# Reading a nanobody interface on a nucleoside 2-deoxyribosyltransferase

The target is a nucleoside 2-deoxyribosyltransferase from Candidatus Paceibacterota, possibly a single domain of the protein.

Target sequence: MKAFFTGSPRALKDYTAEHQQIYEAISRCGFTHLSDLVIKADPVAFYEKTNDEVFCHYKDTIECLKKADVLIAEISFHSLSMGYLVEKALGMNKPVIVLHQKNLTPFFFTGIENERLQIVAYDQSNVFEVVKNSLEYALTKQDVRFDFFVSSKISQFLDLVARVKKVPRSVYLRTLIERDMQTPEMKELIEANN

The binder is a nanobody of 122 residues, with this starting sequence: QVQLQESGGGSVQPGGSLTLSCAASGYTISDAVMGWFRQAPGKENEGVAAIFSSGGTTTYADSVKGRFTISRDNAKDTVYLRMNSLKPEDTAIYYCASFSYDEEEKPFYEYWGQGTQVTVSS

In silico complex, binder last:
């Protein structure tokens, strides 16, 4: 499982300890980090490198989101940039965990109605348990609704199969796709694009 | 040069309405997350509303939900905050802010307006 952990640039120097605690908690939950920028920055060197070279280019950030199984964002202050990243991740159907310090609820996210979005308070005494529980819940929300048009011939075939095999049409389709995912050709394709 | 300019502030009685505008110049807001923030005397800056770039998803602080509406007109590079049922506690300087991505510059940057005063007097 791959995690993309990030936080507001404004919080970097003020929340270094919190960022490290969250980063370590994610690792302890068995997730592989896609980026360590939020914890590797030397505050002095970071400010001297606060041009394009210090932050991931937008394309690099979107590539991390595409590879991620979950986005974790520490947002204890209002940040339009973090709001942008969260909305992009939800648009990709990625689970998102917004972590904030107790009593610092970020308003940008309280109006978003998405079951893949968790907004969770933490403090230094409970950060591991909060991260663990949030990640466990996030994994339950990776399923997506997928709709498409089919020909009348395909529709009639699906109706026949559902009746004869006594399974829902969606179960039959899912099973076919899951079988194809397990073929040697598709496994090689998947591994080559990781 | 990028600039955000708020307008539409003023004085109003409780229960009244105002519409704030925020005109952007020097860039196109179509891919930006736009937001309104406010600062009352002696209080910290707080978020009021935001509107996202994709599909126009809107979010609101609990204190203004149901009373305020944020909207955007990308053709005019302008964001609006329609404020209904105004209360004395809505008195503040209102700031427009934006975050956008530019492939030729830093991937994360913010712009802020100068603010416009809204006063709701009982």
């Amino acid at each position: 499982m791959k995690a993309f952990f990030t936080g507001s640039p404004r919080a970097l120097k003020d929340y270094t300890a919190e960022h490290q605690q969250i980063y370590e908690a994610i690792s302890r939950c068995g997730f592989t980090h896609l980026s360590d920028l939020v914890i590797k920055a030397d505050p002095v060197a970071f400010y001297e490198k606060t041009n394009d070279e210090v932050f991931c280019h937008y394309k690099d950030t979107i590539e991390c989101l595409k590879k991620a199984d979950v986005l974790i964002a520490e947002i204890s202050f209002h940040s339009l940039s973090m709001g942008y990243l969260v909305e992009k991740a939800l648009g990709m159907n990625k689970p998102v965990i917004v972590l904030h310090q107790k009593n610092l609820t970020p308003f940008f996210f309280t109006g978003i109605e998405n079951e893949r979005l968790q907004i969770v308070a933490y403090d230094q005494s409970n950060v591991f348990e909060v991260v663990k529980n949030s990640l466990e819940y996030a994994l339950t929300k990776q399923d997506v609704r997928f709709d498409f048009f089919v020909s009348s011939k395909i529709s009639q075939f699906l109706d026949l199969v559902a009746r004869v095999k006594k399974v829902p049409r969606s179960v039959y389709l899912r099973t076919l796709i899951e079988r194809d995912m397990q073929t040697p050709e598709m496994k090689e394709l998947i591994e080559a694009n990781n | 040069q990028v600039q955000l300019q708020e307008s539409g502030g003023g004085s109003v009685q409780p229960g009244g309405s105002l519409t704030l505008s925020c005109a952007a110049s020097g860039y196109t807001i179509s891919d930006a997350v736009m937001g309104w923030f406010r600062q009352a005397p002696g209080k910290e800056n707080e978020g009021v509303a935001a509107i996202f770039s994709s599909g126009g998803t809107t979010t609101y602080a609990d204190s203004v939900k149901g009373r305020f509406t944020i909207s955007r007109d990308n053709a005019k590079d302008t964001v609006y905050l329609r404020m209904n049922s105004l209360k004395p506690e809505d008195t503040a300087i209102y700031y427009c802010a934006s975050f956008s991505y530019d492939e030729e510059e830093k991937p994360f940057y913010e712009y802020w307006g100068q603010g416009t005063q809204v006063t709701v007097s009982s």

The site combines helices and loops. Target Y58 lies on one helical stretch, and target L80, S81, G83, Y84 and E87 on another. A loop supplies the hydrophobic target residues F107, F108 and I112. The nanobody meets this surface with its three CDR loops and part of its framework.

All structures and binding effects here are computed, and none has been measured. Numbering runs sequentially along each chain, without an antibody numbering scheme. Substitutions always belong to the binder, and target residues are labelled as such. Each variant is made from the best design so far and compared with it.

## The central helix and the phenylalanine loop

The first substitution is F99P, in CDR3, where the phenylalanine rests against target L80, S81 and Y84. Predicted binding is reduced, and the model cannot place the variant with confidence. Proline removes a broad aromatic face and constrains the backbone, and either could be responsible.

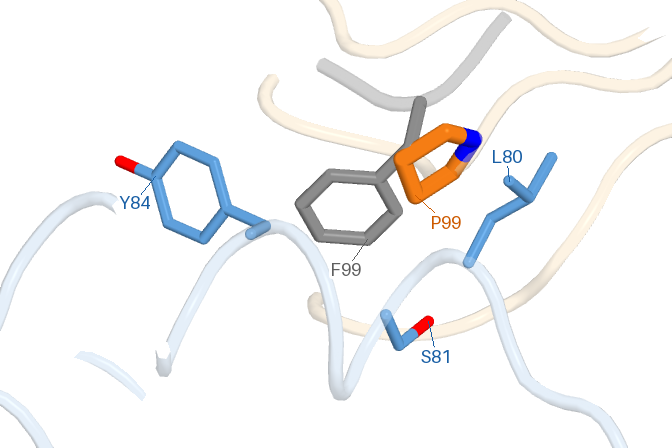
F99P beside target L80, S81 and Y84, with the old side chain gray, the new one orange and target residues blue. Throughout, dashed lines are the polar contacts of just the one model drawn; the description keeps to bonds found in a majority of the models.

T57S and T59I come together in CDR2. T57 only grazes target E87, while T59 hydrogen-bonds to the backbone of target F108 and contacts target F108, G111 and I112. The pair scores below the starting design, with no reliable pose. Isoleucine lacks the hydroxyl of threonine, a plausible cost, although T57S may contribute.

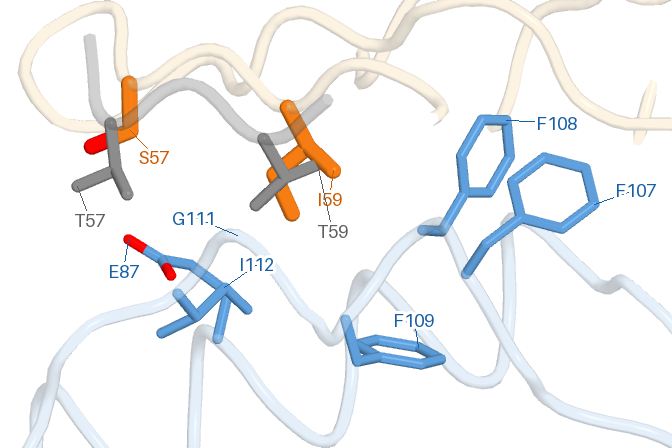
T59I and T57S near target E87, F108, G111 and I112.

F52T replaces a CDR2 ring that lies across target G83, E87 and I112. The result is a predicted loss, and the binding geometry becomes uncertain. Glycine has no side chain, so target G83 leaves room for a ring to approach the helix, and threonine is probably too short to cover that space.

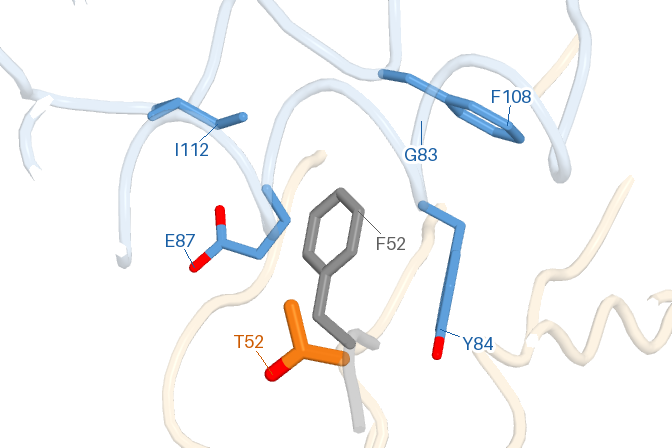
F52T near target G83, E87 and I112, with the variant laid onto the earlier pose.

F99K puts lysine in place of the ring touching target L80, S81 and Y84. Predicted binding falls sharply, and no dependable pose emerges. Burying a charge costs it its surrounding water, and these neighbours offer no acidic partner in return.

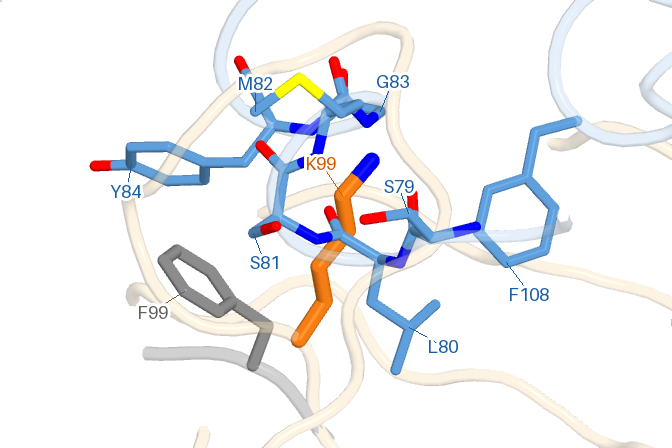
F99K near target L80, S81 and Y84, superimposed on the earlier pose.

## Around target L80, G83 and Y84

G35I adds a branched side chain in CDR1, where glycine makes only glancing contact with target L80. This brings a large predicted loss and leaves the complex poorly defined. A light contact need not mean spare room: isoleucine may crowd the interface or the nanobody's own structure.

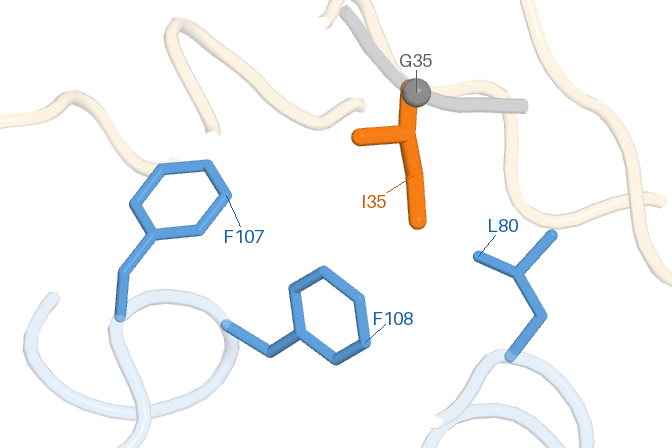
G35I beside target L80, F107 and F108.

F52A and F99Y alter both the ring over target G83, E87 and I112 and the ring against target L80, S81 and Y84. The variant scores below the best design so far, and its placement is unreliable. Given F52T, shrinking position 52 could be enough to explain this, so we learn little about tyrosine at 99.

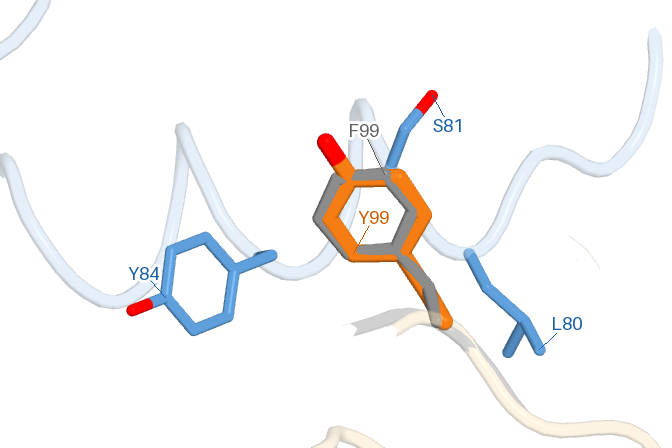
F99Y near target L80, S81 and Y84, with the variant overlaid on the earlier pose.

Next, F52L is paired with E103Y. F52 covers target G83, E87 and I112, and E103, in CDR3, just brushes target K59. Predicted binding is reduced, without a trustworthy pose. Leucine keeps the hydrophobicity but gives up the flat face, so shape may matter at 52, though the effect of E103Y cannot be separated out.

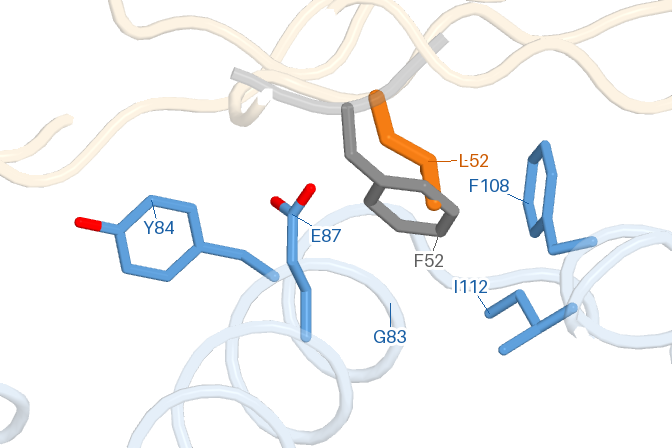
F52L beside target G83, Y84, E87 and I112.

F99W enlarges the ring against target L80, S81 and Y84, while K106I replaces a CDR3 lysine in faint contact with target D52. Together they give a predicted loss, and the model settles on no clear arrangement. Tryptophan may be too bulky here, but the lost lysine could also matter.

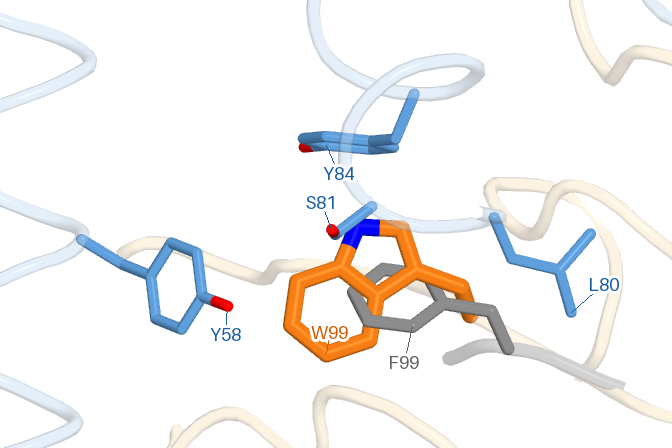
F99W among target Y58, L80, S81 and Y84.

F99T offers target L80, S81 and Y84 a small, polar side chain instead of phenylalanine. It scores far below the best design so far and cannot be positioned reliably. Threonine is neutral and leaves the backbone freer than proline does, so the missing ring is the likely common thread at this position.

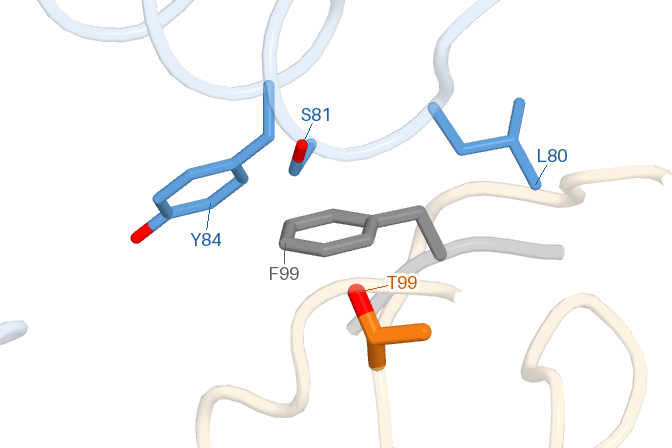
F99T beside target L80, S81 and Y84.

## The CDR3 rim and the interface centre

E103D shortens the acidic side chain that skims target K59. Predicted binding is essentially unchanged, and the starting design is kept. The aspartate now touches target F55. With the charge preserved and only a marginal contact at stake, side-chain length seems to matter little in this setting.

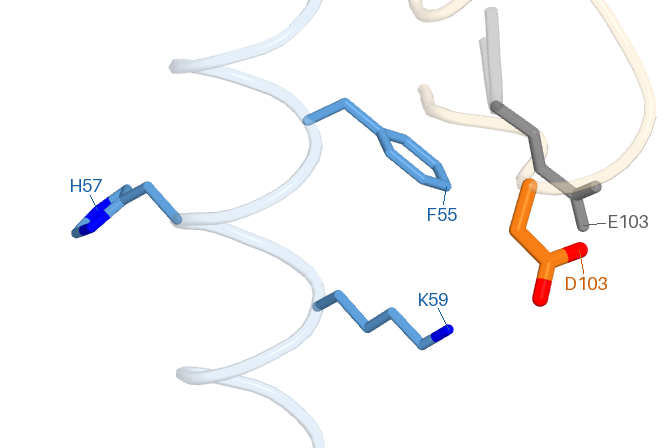
E103D near target F55, H57 and K59.

F52H and T59W change two CDR2 contacts: the ring on target G83, E87 and I112, and the threonine bonded to the backbone of target F108. The predicted loss is large, and the pose is unresolved. Histidine is smaller and more polar than phenylalanine, while tryptophan replaces a compact hydroxyl-bearing group with considerable bulk. Either or both could be at fault.

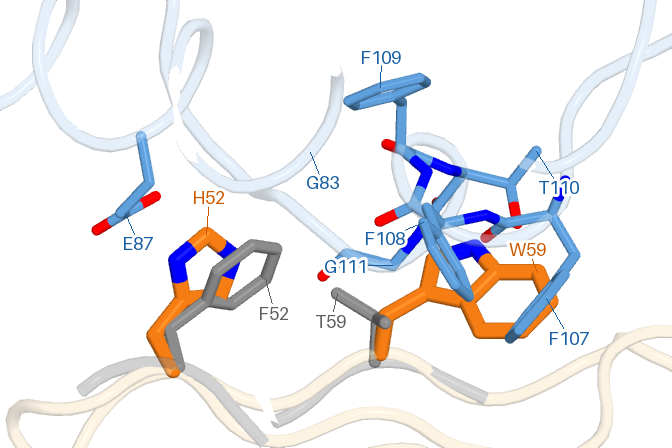
T59W and F52H near target G83, E87, F108 and G111, laid onto the earlier pose.

G35T is combined with F108M. G35 lightly touches target L80, and the binder's own F108, in CDR3, has no persistent target contact. Predicted binding is greatly reduced, with no convincing pose. The resemblance to G35I suggests that branched side chains fit badly at 35, although methionine is not tested alone.

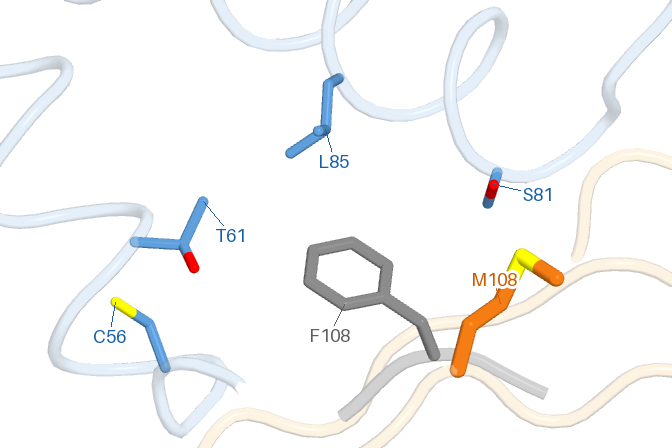
F108M near target C56, T61, S81 and L85, superimposed on the earlier pose.

F99R brings arginine to the position facing target L80, S81 and Y84. Predicted binding drops steeply, and the docking is uncertain. Arginine has a flat end group that can stack on aromatic rings, but, as with lysine, its charge is probably ill suited to this largely nonpolar patch.

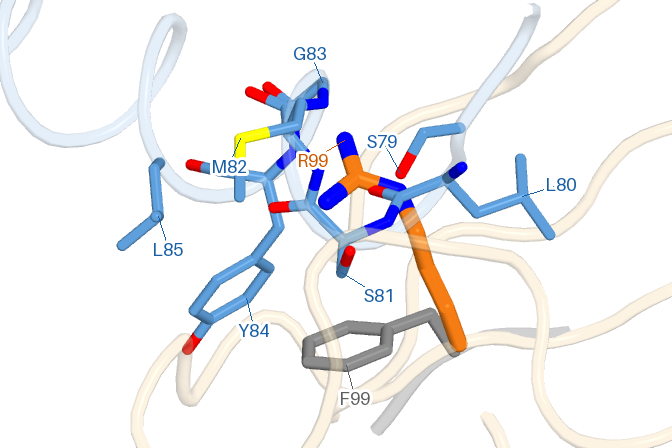
F99R near target L80, S81, G83 and Y84, overlaid on the earlier pose.

## CDR2 and the flank of CDR3

A50V and S53T each add a little bulk to CDR2. A50 touches target F108, and S53 has no lasting contact with the target. The pair gives a predicted gain and becomes the best design so far.

V50 reaches target L80 and F107 as well as target F108. T53 lies against target E87 and hydrogen-bonds to it, including through the backbone. In CDR3, Y101 gains a backbone hydrogen bond with target Y84, and E103 forms a salt bridge with target K66, though it also comes near the like charge of target E63. Fuller hydrophobic packing and new polar bonds probably both help, but neither substitution can take the credit alone.

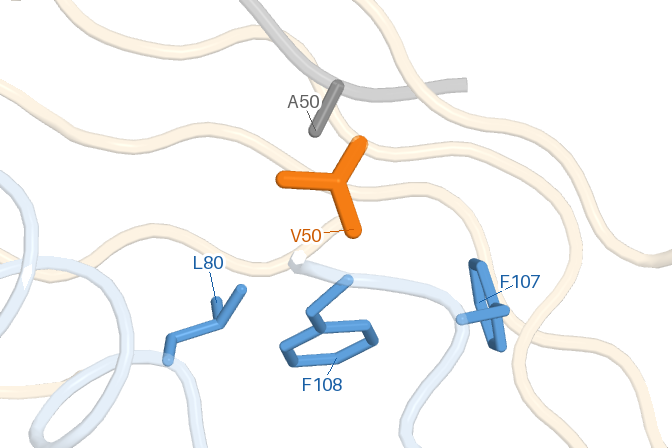
A50V beside target L80, F107 and F108.

F108S, added to this design, removes the binder's CDR3 ring that makes no consistent target contact. Predicted binding is improved, and the substitution is carried forward. The serine only brushes target N51, too little to explain the gain. One possibility is that a smaller residue lets CDR3 settle more comfortably.

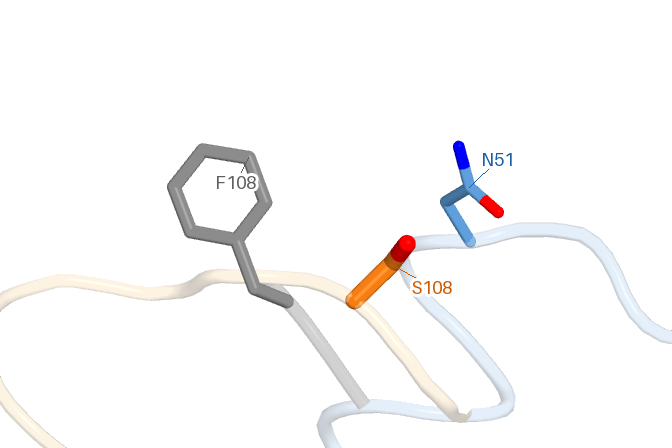
F108S beside target N51.

E103S removes the glutamate that now pairs with target K66 and sits near target E63. The variant scores below the best design so far, so E103 stays. Serine holds no stable target contact, and F99 loses a contact with target Y58, although S54 gains hydrogen bonds to target E87. The salt bridge apparently outweighs the nearby repulsion. This fits the neutral result of E103D, which keeps the charge, though that variant predates the bridge.

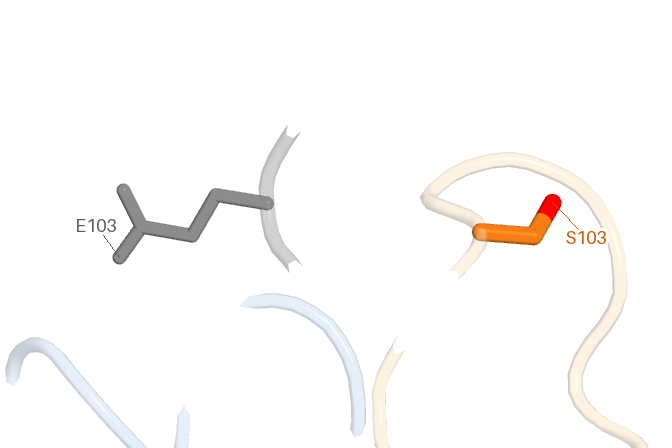
E103S, with the old binder laid onto the new pose and no target residue close enough to draw.

F52Y adds a hydroxyl to the ring over target G83, E87 and I112, and P107I replaces a CDR3 proline that has no regular target contact. The variant scores above the best design so far, and both substitutions are kept.

Y52 retains the ring contacts and adds a hydrogen bond to the backbone of target F108. I107 also stays clear of the target, but E103 gains a salt bridge with target K88 and moves away from target E63. Tyrosine plausibly helps by keeping the broad ring that the other replacements at 52 lack, while replacing proline may let CDR3 shift. Their shares are unknown.

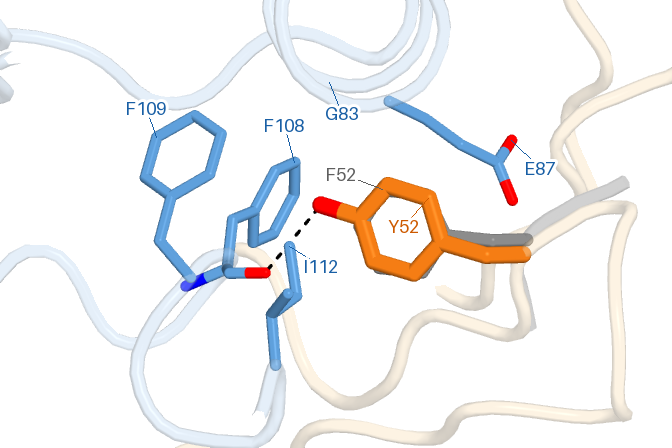
F52Y beside target G83, E87, F108 and I112.

Y52F is then paired with E110L. Y52 covers target G83, E87 and I112 and bonds to the backbone of target F108, whereas E110, in CDR3, makes no sustained target contact. The outcome is a large predicted loss, and neither substitution is kept. F52 still touches target G83 and E87 but loses the hydrogen bond and the contact with target I112, while L110 merely grazes target E53 and F55. This is consistent with a useful hydroxyl, but earlier designs manage with phenylalanine, so E110L may account for much of the drop.

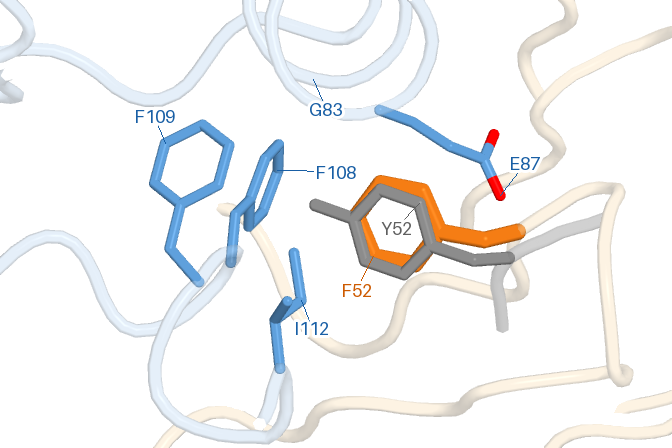
Y52F beside target G83, E87, F108 and I112.

## What the target asks of a binder

The best design overall carries A50V, F52Y, S53T, P107I and F108S. Its predicted binding is far better than that of the starting design, and its interface is modelled with confidence.

Final sequence: QVQLQESGGGSVQPGGSLTLSCAASGYTISDAVMGWFRQAPGKENEGVAVIYTSGGTTTYADSVKGRFTISRDNAKDTVYLRMNSLKPEDTAIYYCASFSYDEEEKISYEYWGQGTQVTVSS

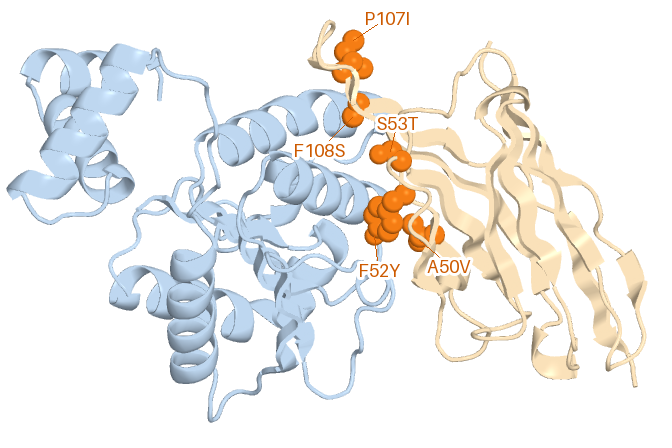
The final complex, with the target pale blue, the binder pale orange and the side chains that differ from the start as orange spheres.

The predictions favor an aromatic centre. Binder F99 meets target Y58, L80, S81 and Y84, and no replacement tried there matches phenylalanine. Position 52 suits a six-membered ring over target G83, with tyrosine also bonding to the backbone of target F108. Binder V50 adds modest hydrophobic bulk against target L80 and F108. Binder V33, F37 and Y101 extend the packing, though they are never varied.

Around that centre, the favored design uses small hydroxyl-bearing residues: T53 and S54 bond to target E87, and T59 to the backbone of target F107 and F108. An acidic residue at 103 suits target K66 and K88. At binder position 108, which touches target Y58 in the final model, serine is preferred to phenylalanine.

The predictions argue against charge, threonine or proline at 99, shrinking the ring at 52, adding a branched side chain at 35, and removing the charge at 103. Hydrophobic replacements at 59 and 110 also look unfavorable, though that evidence comes only from paired substitutions.